The target was glycerol dehydratase from unclassified Bacillota.

Target sequence: MKENLAIYIYFENKITNKSLIDLITYGIEEEGIPYHFIGDDCSDYKELATMASNESQLDVGIGLDESGNICLHHSKLPDQYFLFPSKHHNDQKKLRDIGINGARLVKGIPFIVE

Starting minibinder sequence: ETEEEIRELIQAAFDFLFDFFDEVVEDGDVKTDTVDGYKMILEFSEEVAEEANHDYRTWSLEVENEDGEVVLTMVLTFDDDDGSLQITKYIFQ

Structure prediction before any mutation:
Amino acid sequence: MKENLAIYIYFENKITNKSLIDLITYGIEEEGIPYHFIGDDCSDYKELATMASNESQLDVGIGLDESGNICLHHSKLPDQYFLFPSKHHNDQKKLRDIGINGARLVKGIPFIVE
Amino acid sequence: ETEEEIRELIQAAFDFLFDFFDEVVEDGDVKTDTVDGYKMILEFSEEVAEEANHDYRTWSLEVENEDGEVVLTMVLTFDDDDGSLQITKYIFQ
């Protein structure tokens, strides 16, 4: 039960650059929220985020595919709606910002929007 | 307002938005409630561009203090072309 009190990051197992995951976790760590990351064979970053949010008892999940596509999801949102989707990114700032905004969603504080 | 009061307000606004996200589903639907003295006004709108086969959905939340002043505006827009929800307005006063 306590292990699920975390933001979950589901990532596509095929991803070759695992430092993308580290950038996301730096953002979450900066905000002081526990996190877990899980590899999966799914290639759809939105489905990965959905699985992550459903696993999280904090209701917040992040999905990342091998191409660097990423989004944030809250389990109370219907499965077709995703926050901060970003495509084609190895951009360190955007990856870190998704982690920060995931943590801020948990805390109920203002998002970084930009 | 203190930093803590601002945080509690924003958290209450997100809680309201997410709790009622699926209840405002037709163009013009409005959900209103008072939470801790703040009036929460959530409105849904939908625009369908039939020629382009394109659907825009917008959730607009306004939060009023006890004096009737809007202290928080939050707008989320869904564009069905990419299936994603964007924060298109976020104003805190």

Nothing was measured in a lab: every structure and outcome here is a computational prediction.

## Mutant 1: F14Y

F14 sat in the binder's first helix, with no assignable contacts because the starting design could not be placed reliably on the target. On introducing F14Y, we saw tighter predicted binding, and this mutant became the working design.

Y14 lay against target L105, G108 and F111 and hydrogen-bonded to the backbone of target I109. Tyrosine adds only a hydroxyl, which probably helped fix the ring in one position.

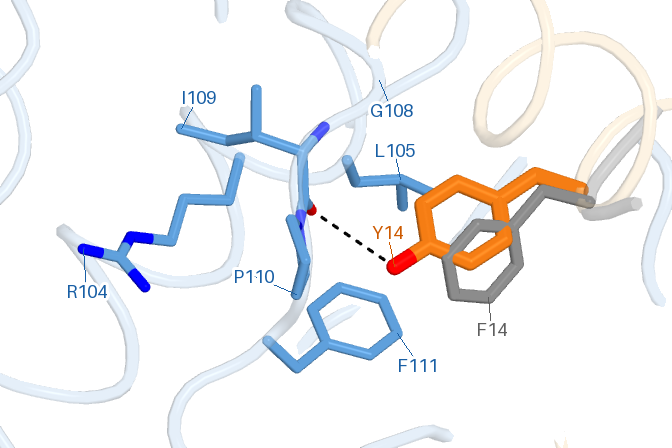
F14Y, with the old side chain gray, the new one orange, and target residues including L105, I109 and F111 blue. Here and below, any dashes link polar atoms that lie close in one sampled model; the text goes by what most predictions agree on, which may be fewer bonds.

## Mutant 2: D15E

The next binder residue, D15, had no consistent target contact. When D15E was introduced, the modelled complex was tighter, and the substitution was kept.

E15 found no steady partner either, and binder Y14 lost its contact with target G108. The contacts did not explain the gain.

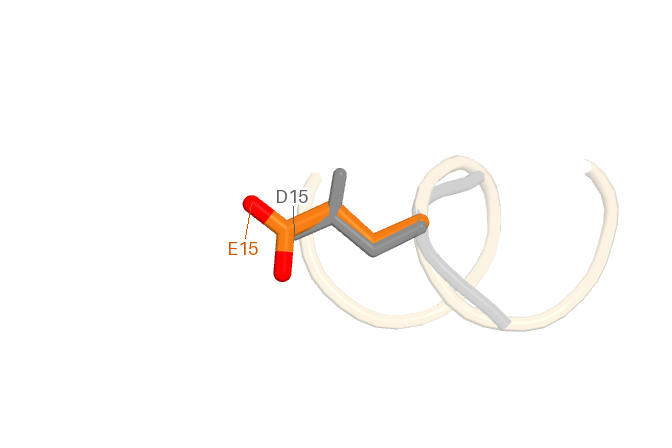
D15E, with no target residue near enough to draw.

## Mutant 3: L76R, F78Y, Q86E

On binder strand 4, L76 grazed target L83 and F78 rested on target Y81, while Q86 on strand 5 brushed target P85. With L76R, F78Y and Q86E together, predicted affinity fell far below that of the working design, which was retained.

The mutant had no reliable placement. A charged arginine in place of a hydrophobic strand residue may have disturbed packing, but no substitution could be blamed individually.

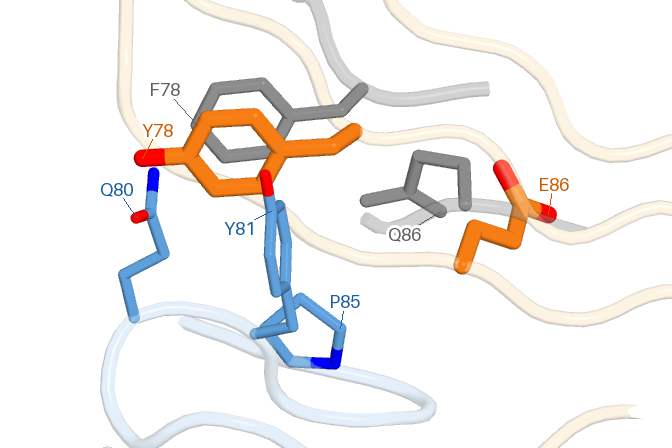
F78Y and Q86E overlaid on the earlier pose, beside target Q80, Y81 and P85.

## Mutant 4: F18I

In helix 1, binder F18 reached target H74, K76, L77, L83 and L105. For the F18I mutant, expected binding was on par with the working design's, and it was not adopted.

I18 kept only target H74 and K76. Binder Y14 regained target G108, while binder L85 lost target Y81. The ring's wider reach was apparently dispensable.

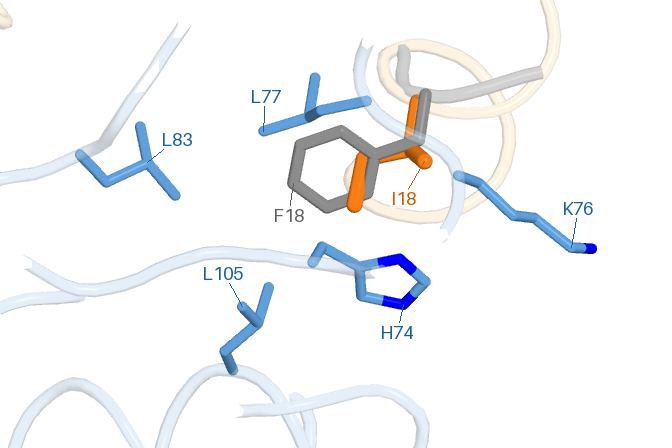
F18I among target H74, K76, L77, L83 and L105.

## Mutant 5: L85I

Binder L85, on strand 5, leaned on target Y81. Set against the working design, the L85I mutant was predicted to bind far more weakly and was dropped.

No dependable binding arrangement remained. Isoleucine branches closer to the backbone than leucine, a shape the interface may have accommodated poorly at this stage.

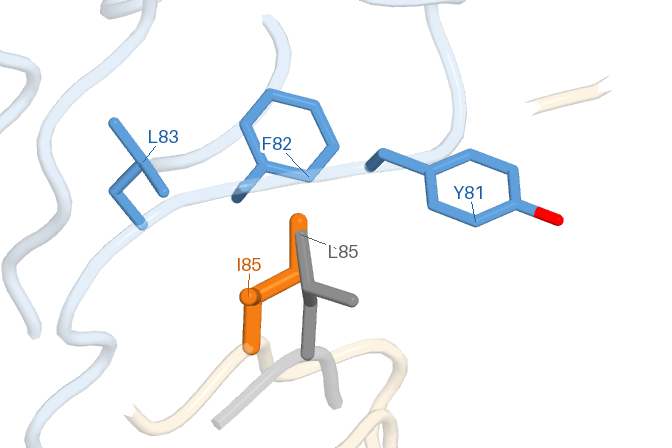
L85I next to target Y81, F82 and L83.

## Mutant 6: D22L, A52D

Binder D22, in helix 1, touched target P78, and the binder's loop residue A52 had no regular partner. The prediction for D22L with A52D was much worse binding, so neither was carried forward.

L22 covered target P78 and Y81. Binder L85 gained target L77 and backbone hydrogen bonds with target F82 and F84. However, binder W59, M74 and G83 lost their contacts with target Y81, F111 and K46, respectively. Those losses, or a cost of the new loop charge, may have outweighed the gains.

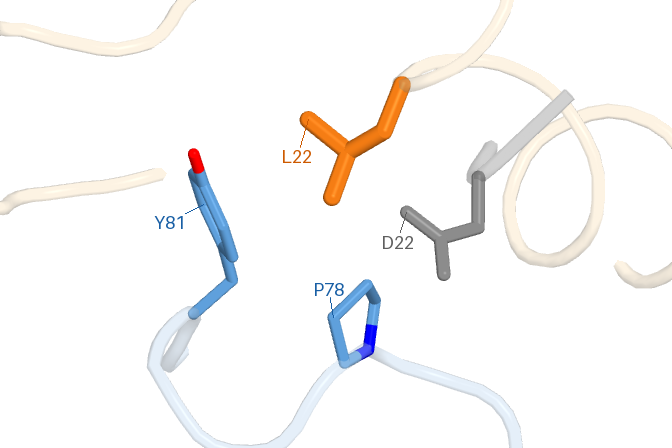
D22L beside target P78 and Y81.

## Mutant 7: Y14L, W59V, F78V

Binder Y14 lay against target L105 and F111 and hydrogen-bonded to the target backbone at I109 and F111. Binder W59 (strand 3) and F78 both touched target Y81. Introducing Y14L, W59V and F78V gave looser predicted binding, and the working design stood.

L14 only skimmed target L105 and F111. V59 lost target Y81, though V78 held it. New hydrogen bonds formed elsewhere, but binder D19 lost its salt bridge to target K76, and binder F21 left target L77 and P78. Losing the tyrosine was a plausible cause, though not isolated here.

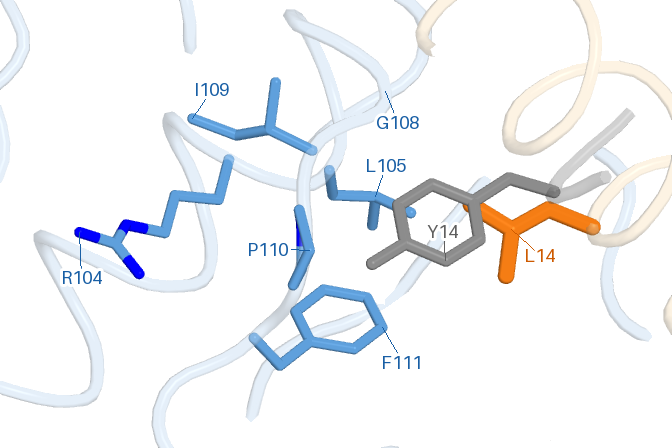
Y14L near target L105, I109 and F111.

## Mutant 8: D19E, F78V, K89T

Binder D19 (helix 1) formed a salt bridge with target K76, binder F78 touched target Y81, and binder K89 (strand 5) had no steady contact. When D19E, F78V and K89T were introduced, the computed complex was tighter, and all three entered the working design.

E19 only grazed target K76, while binder E15 took over the salt bridge. V78 kept target Y81, and T89 met target P110. Binder R7 replaced I10 against target I109, binder F21 lost target L77, and binder D22 eased away from target P78. Valine and threonine both favor strands and may have steadied the sheet, but the gain belonged to the set.

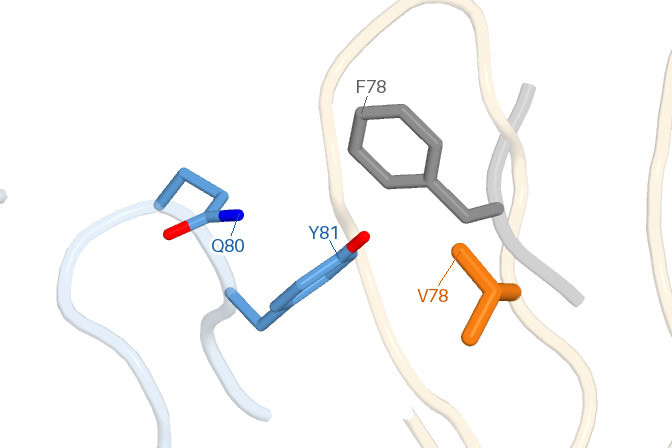
F78V beside target Q80 and Y81.

## Mutant 9: Y14I

Binder Y14 still touched target L105 and F111 and bonded to the backbone of target I109. With Y14I, predicted affinity was lowered relative to the working design, so tyrosine stayed.

I14 preserved both hydrophobic contacts but could not make the hydrogen bond. Together with F14Y, this suggested that the hydroxyl mattered beyond packing alone.

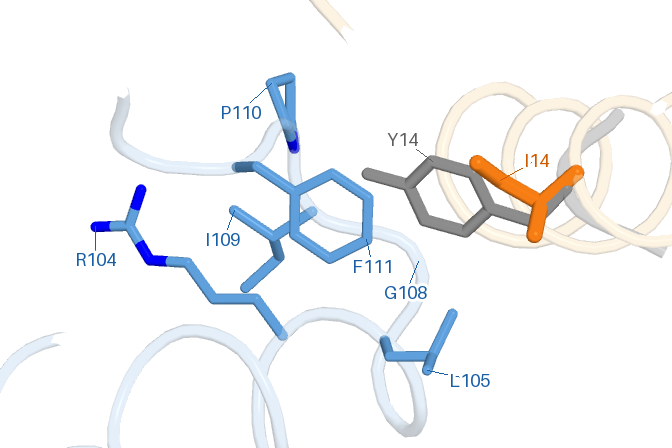
Y14I facing target L105, I109 and F111.

## Mutant 10: F21Q, Q86Y

Binder F21, in helix 1, rested on target P78 and Y81, and binder Q86 on target F84. For the F21Q and Q86Y mutant, expected binding was far weaker than the working design's, and it was discarded.

The binder could no longer be placed with confidence. Polar glutamine probably replaced phenylalanine poorly against two rings. However, position 86 had also changed in mutant 3, so losing Q86 may have contributed both times.

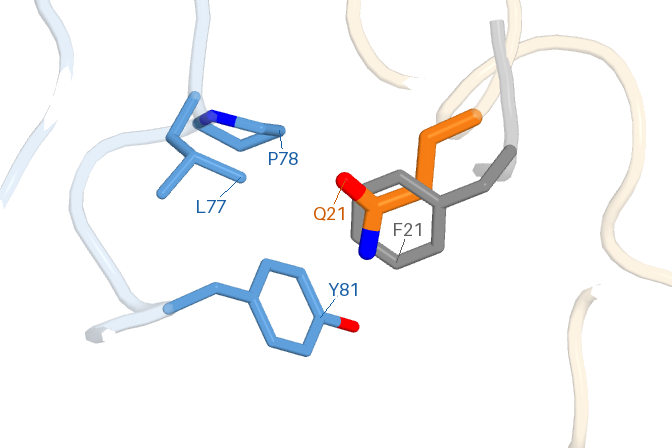
F21Q overlaid on the earlier pose, near target L77, P78 and Y81.

## Mutant 11: D82E

The binder's loop residue D82 hydrogen-bonded through its backbone to target K46. The D82E mutant and the working design were predicted to bind about equally, and D82 remained.

E82 kept that bond, and binder D80 gained one to target Y81. A backbone contact was presumably insensitive to side-chain length.

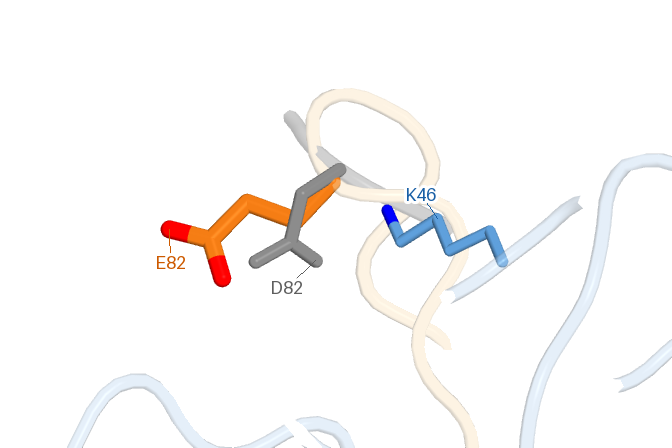
D82E with target K46.

## Mutant 12: F18I, D22L

Binder F18 still spanned target H74, K76, L77, L83 and L105, while binder D22 scarcely reached target P78. The prediction for F18I with D22L was better binding, and the pair joined the working design.

I18 touched target H74, K76 and L77, and L22 settled on target P78 and Y81. Binder E15 stopped packing against target K76. Leucine plausibly suited the proline and tyrosine rings better than aspartate did. Still, D22L was never tested alone, and its different result in mutant 6 could reflect either the accompanying substitution or the intervening changes.

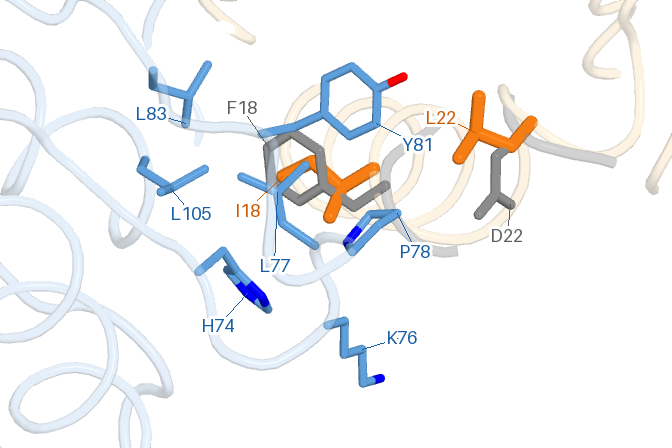
F18I and D22L along target H74, K76, L77, P78 and Y81.

## Mutant 13: R7L

Binder R7, early in helix 1, lay against target G108. On introducing R7L, we saw much looser predicted binding, and arginine was retained.

L7 only brushed target G108 and I109, while binder Y14 picked up target G108. A long polar side chain may suit this loop's backbone better, but the modest contact changes did not account for so large a loss.

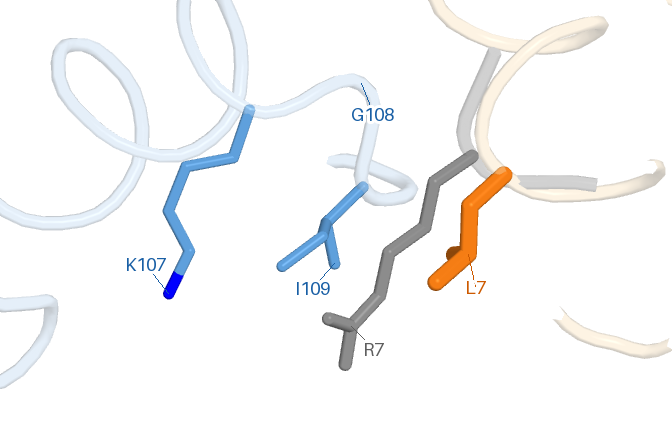
R7L near target K107, G108 and I109.

## Mutant 14: L85I

By now, binder L85 touched target Y81, F82 and L83 and shared backbone hydrogen bonds with target F82 and F84. When L85I was introduced here, the modelled complex was about as tight, and L85 stayed.

I85 lost packing with target F82 but kept both bonds, and binder E19 gained a salt bridge with target K76. The backbone pairing, absent from the parent of mutant 5, may have made the same substitution tolerable this time.

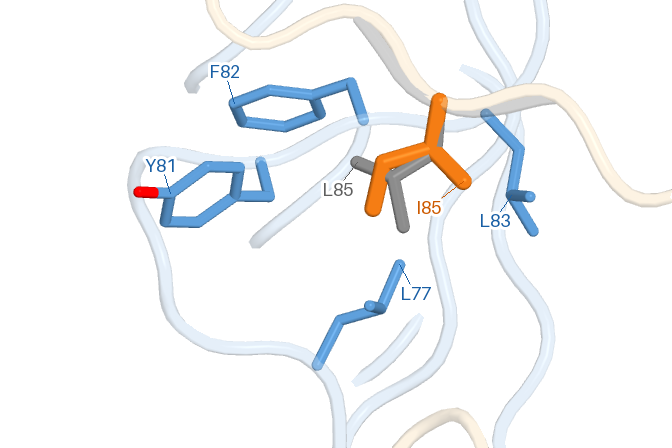
L85I among target L77, Y81, F82 and L83.

## Mutant 15: F92L

F92, in the binder's terminal loop, made no lasting target contact. With F92L, predicted affinity was neither clearly raised nor lowered, and the working design was unchanged.

L92 also stayed off the target, which probably explained the tolerance. Binder T88 lost target V113 at no evident cost.

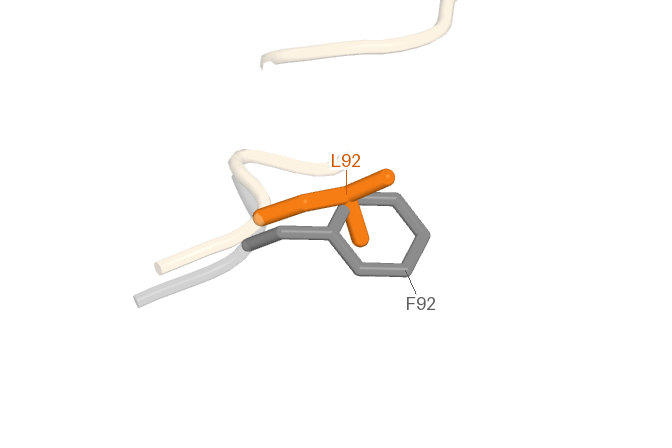
F92L, with no target residue close enough to show.

## Mutant 16: Y14L

Binder Y14 sat against target L105 and F111, bonded to the target backbone at I109 and F111. For the Y14L mutant, expected binding was far weaker than the working design's, and it was rejected.

L14 kept only target F111, without either hydrogen bond, and binder T88 lost target V113. Leucine apparently could replace neither the ring's reach nor its hydroxyl.

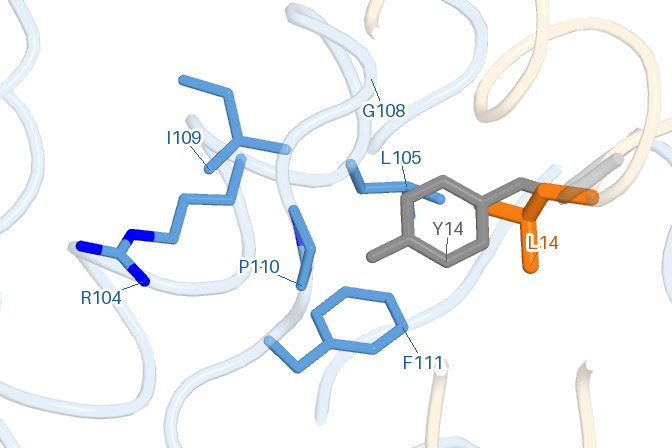
Y14L beside target L105, I109 and F111.

## Final design

The best design was mutant 12, predicted to bind far better than the start, with a confidently modelled interface. It carried F14Y, D15E, F18I, D19E, D22L, F78V and K89T.

Final sequence: ETEEEIRELIQAAYEFLIEFFLEVVEDGDVKTDTVDGYKMILEFSEEVAEEANHDYRTWSLEVENEDGEVVLTMVLTVDDDDGSLQITTYIFQ

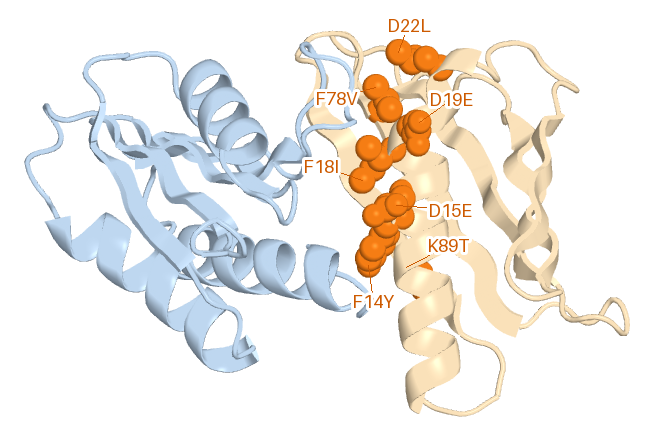
The final complex, with the target pale blue, the binder pale orange and the side chains that differ from the start as orange spheres.

The predictions favored a binder that engaged the target's loops with one helix and an edge strand. On the helix, position 14 needed tyrosine, with its ring on target L105 and F111 and its hydrogen bonds to the target backbone. Phenylalanine, isoleucine and leucine all fared worse. Arginine was strongly preferred to leucine at binder position 7. Binder E15 paired with target K76, and hydrophobic side chains at binder positions 18, 21 and 22 covered the target's H74 to Y81 stretch.

On the strand, binder G83 and L85 paired with the target backbone, with leucine safer than isoleucine at 85. Binder I87 covered target L83 and F111, T89 met target P110, and a valine at binder position 78 sufficed against target Y81. The predictions argued against the combinations that put polar or charged residues at binder positions 21, 52 or 76, or replaced Q86, although those effects were never separated.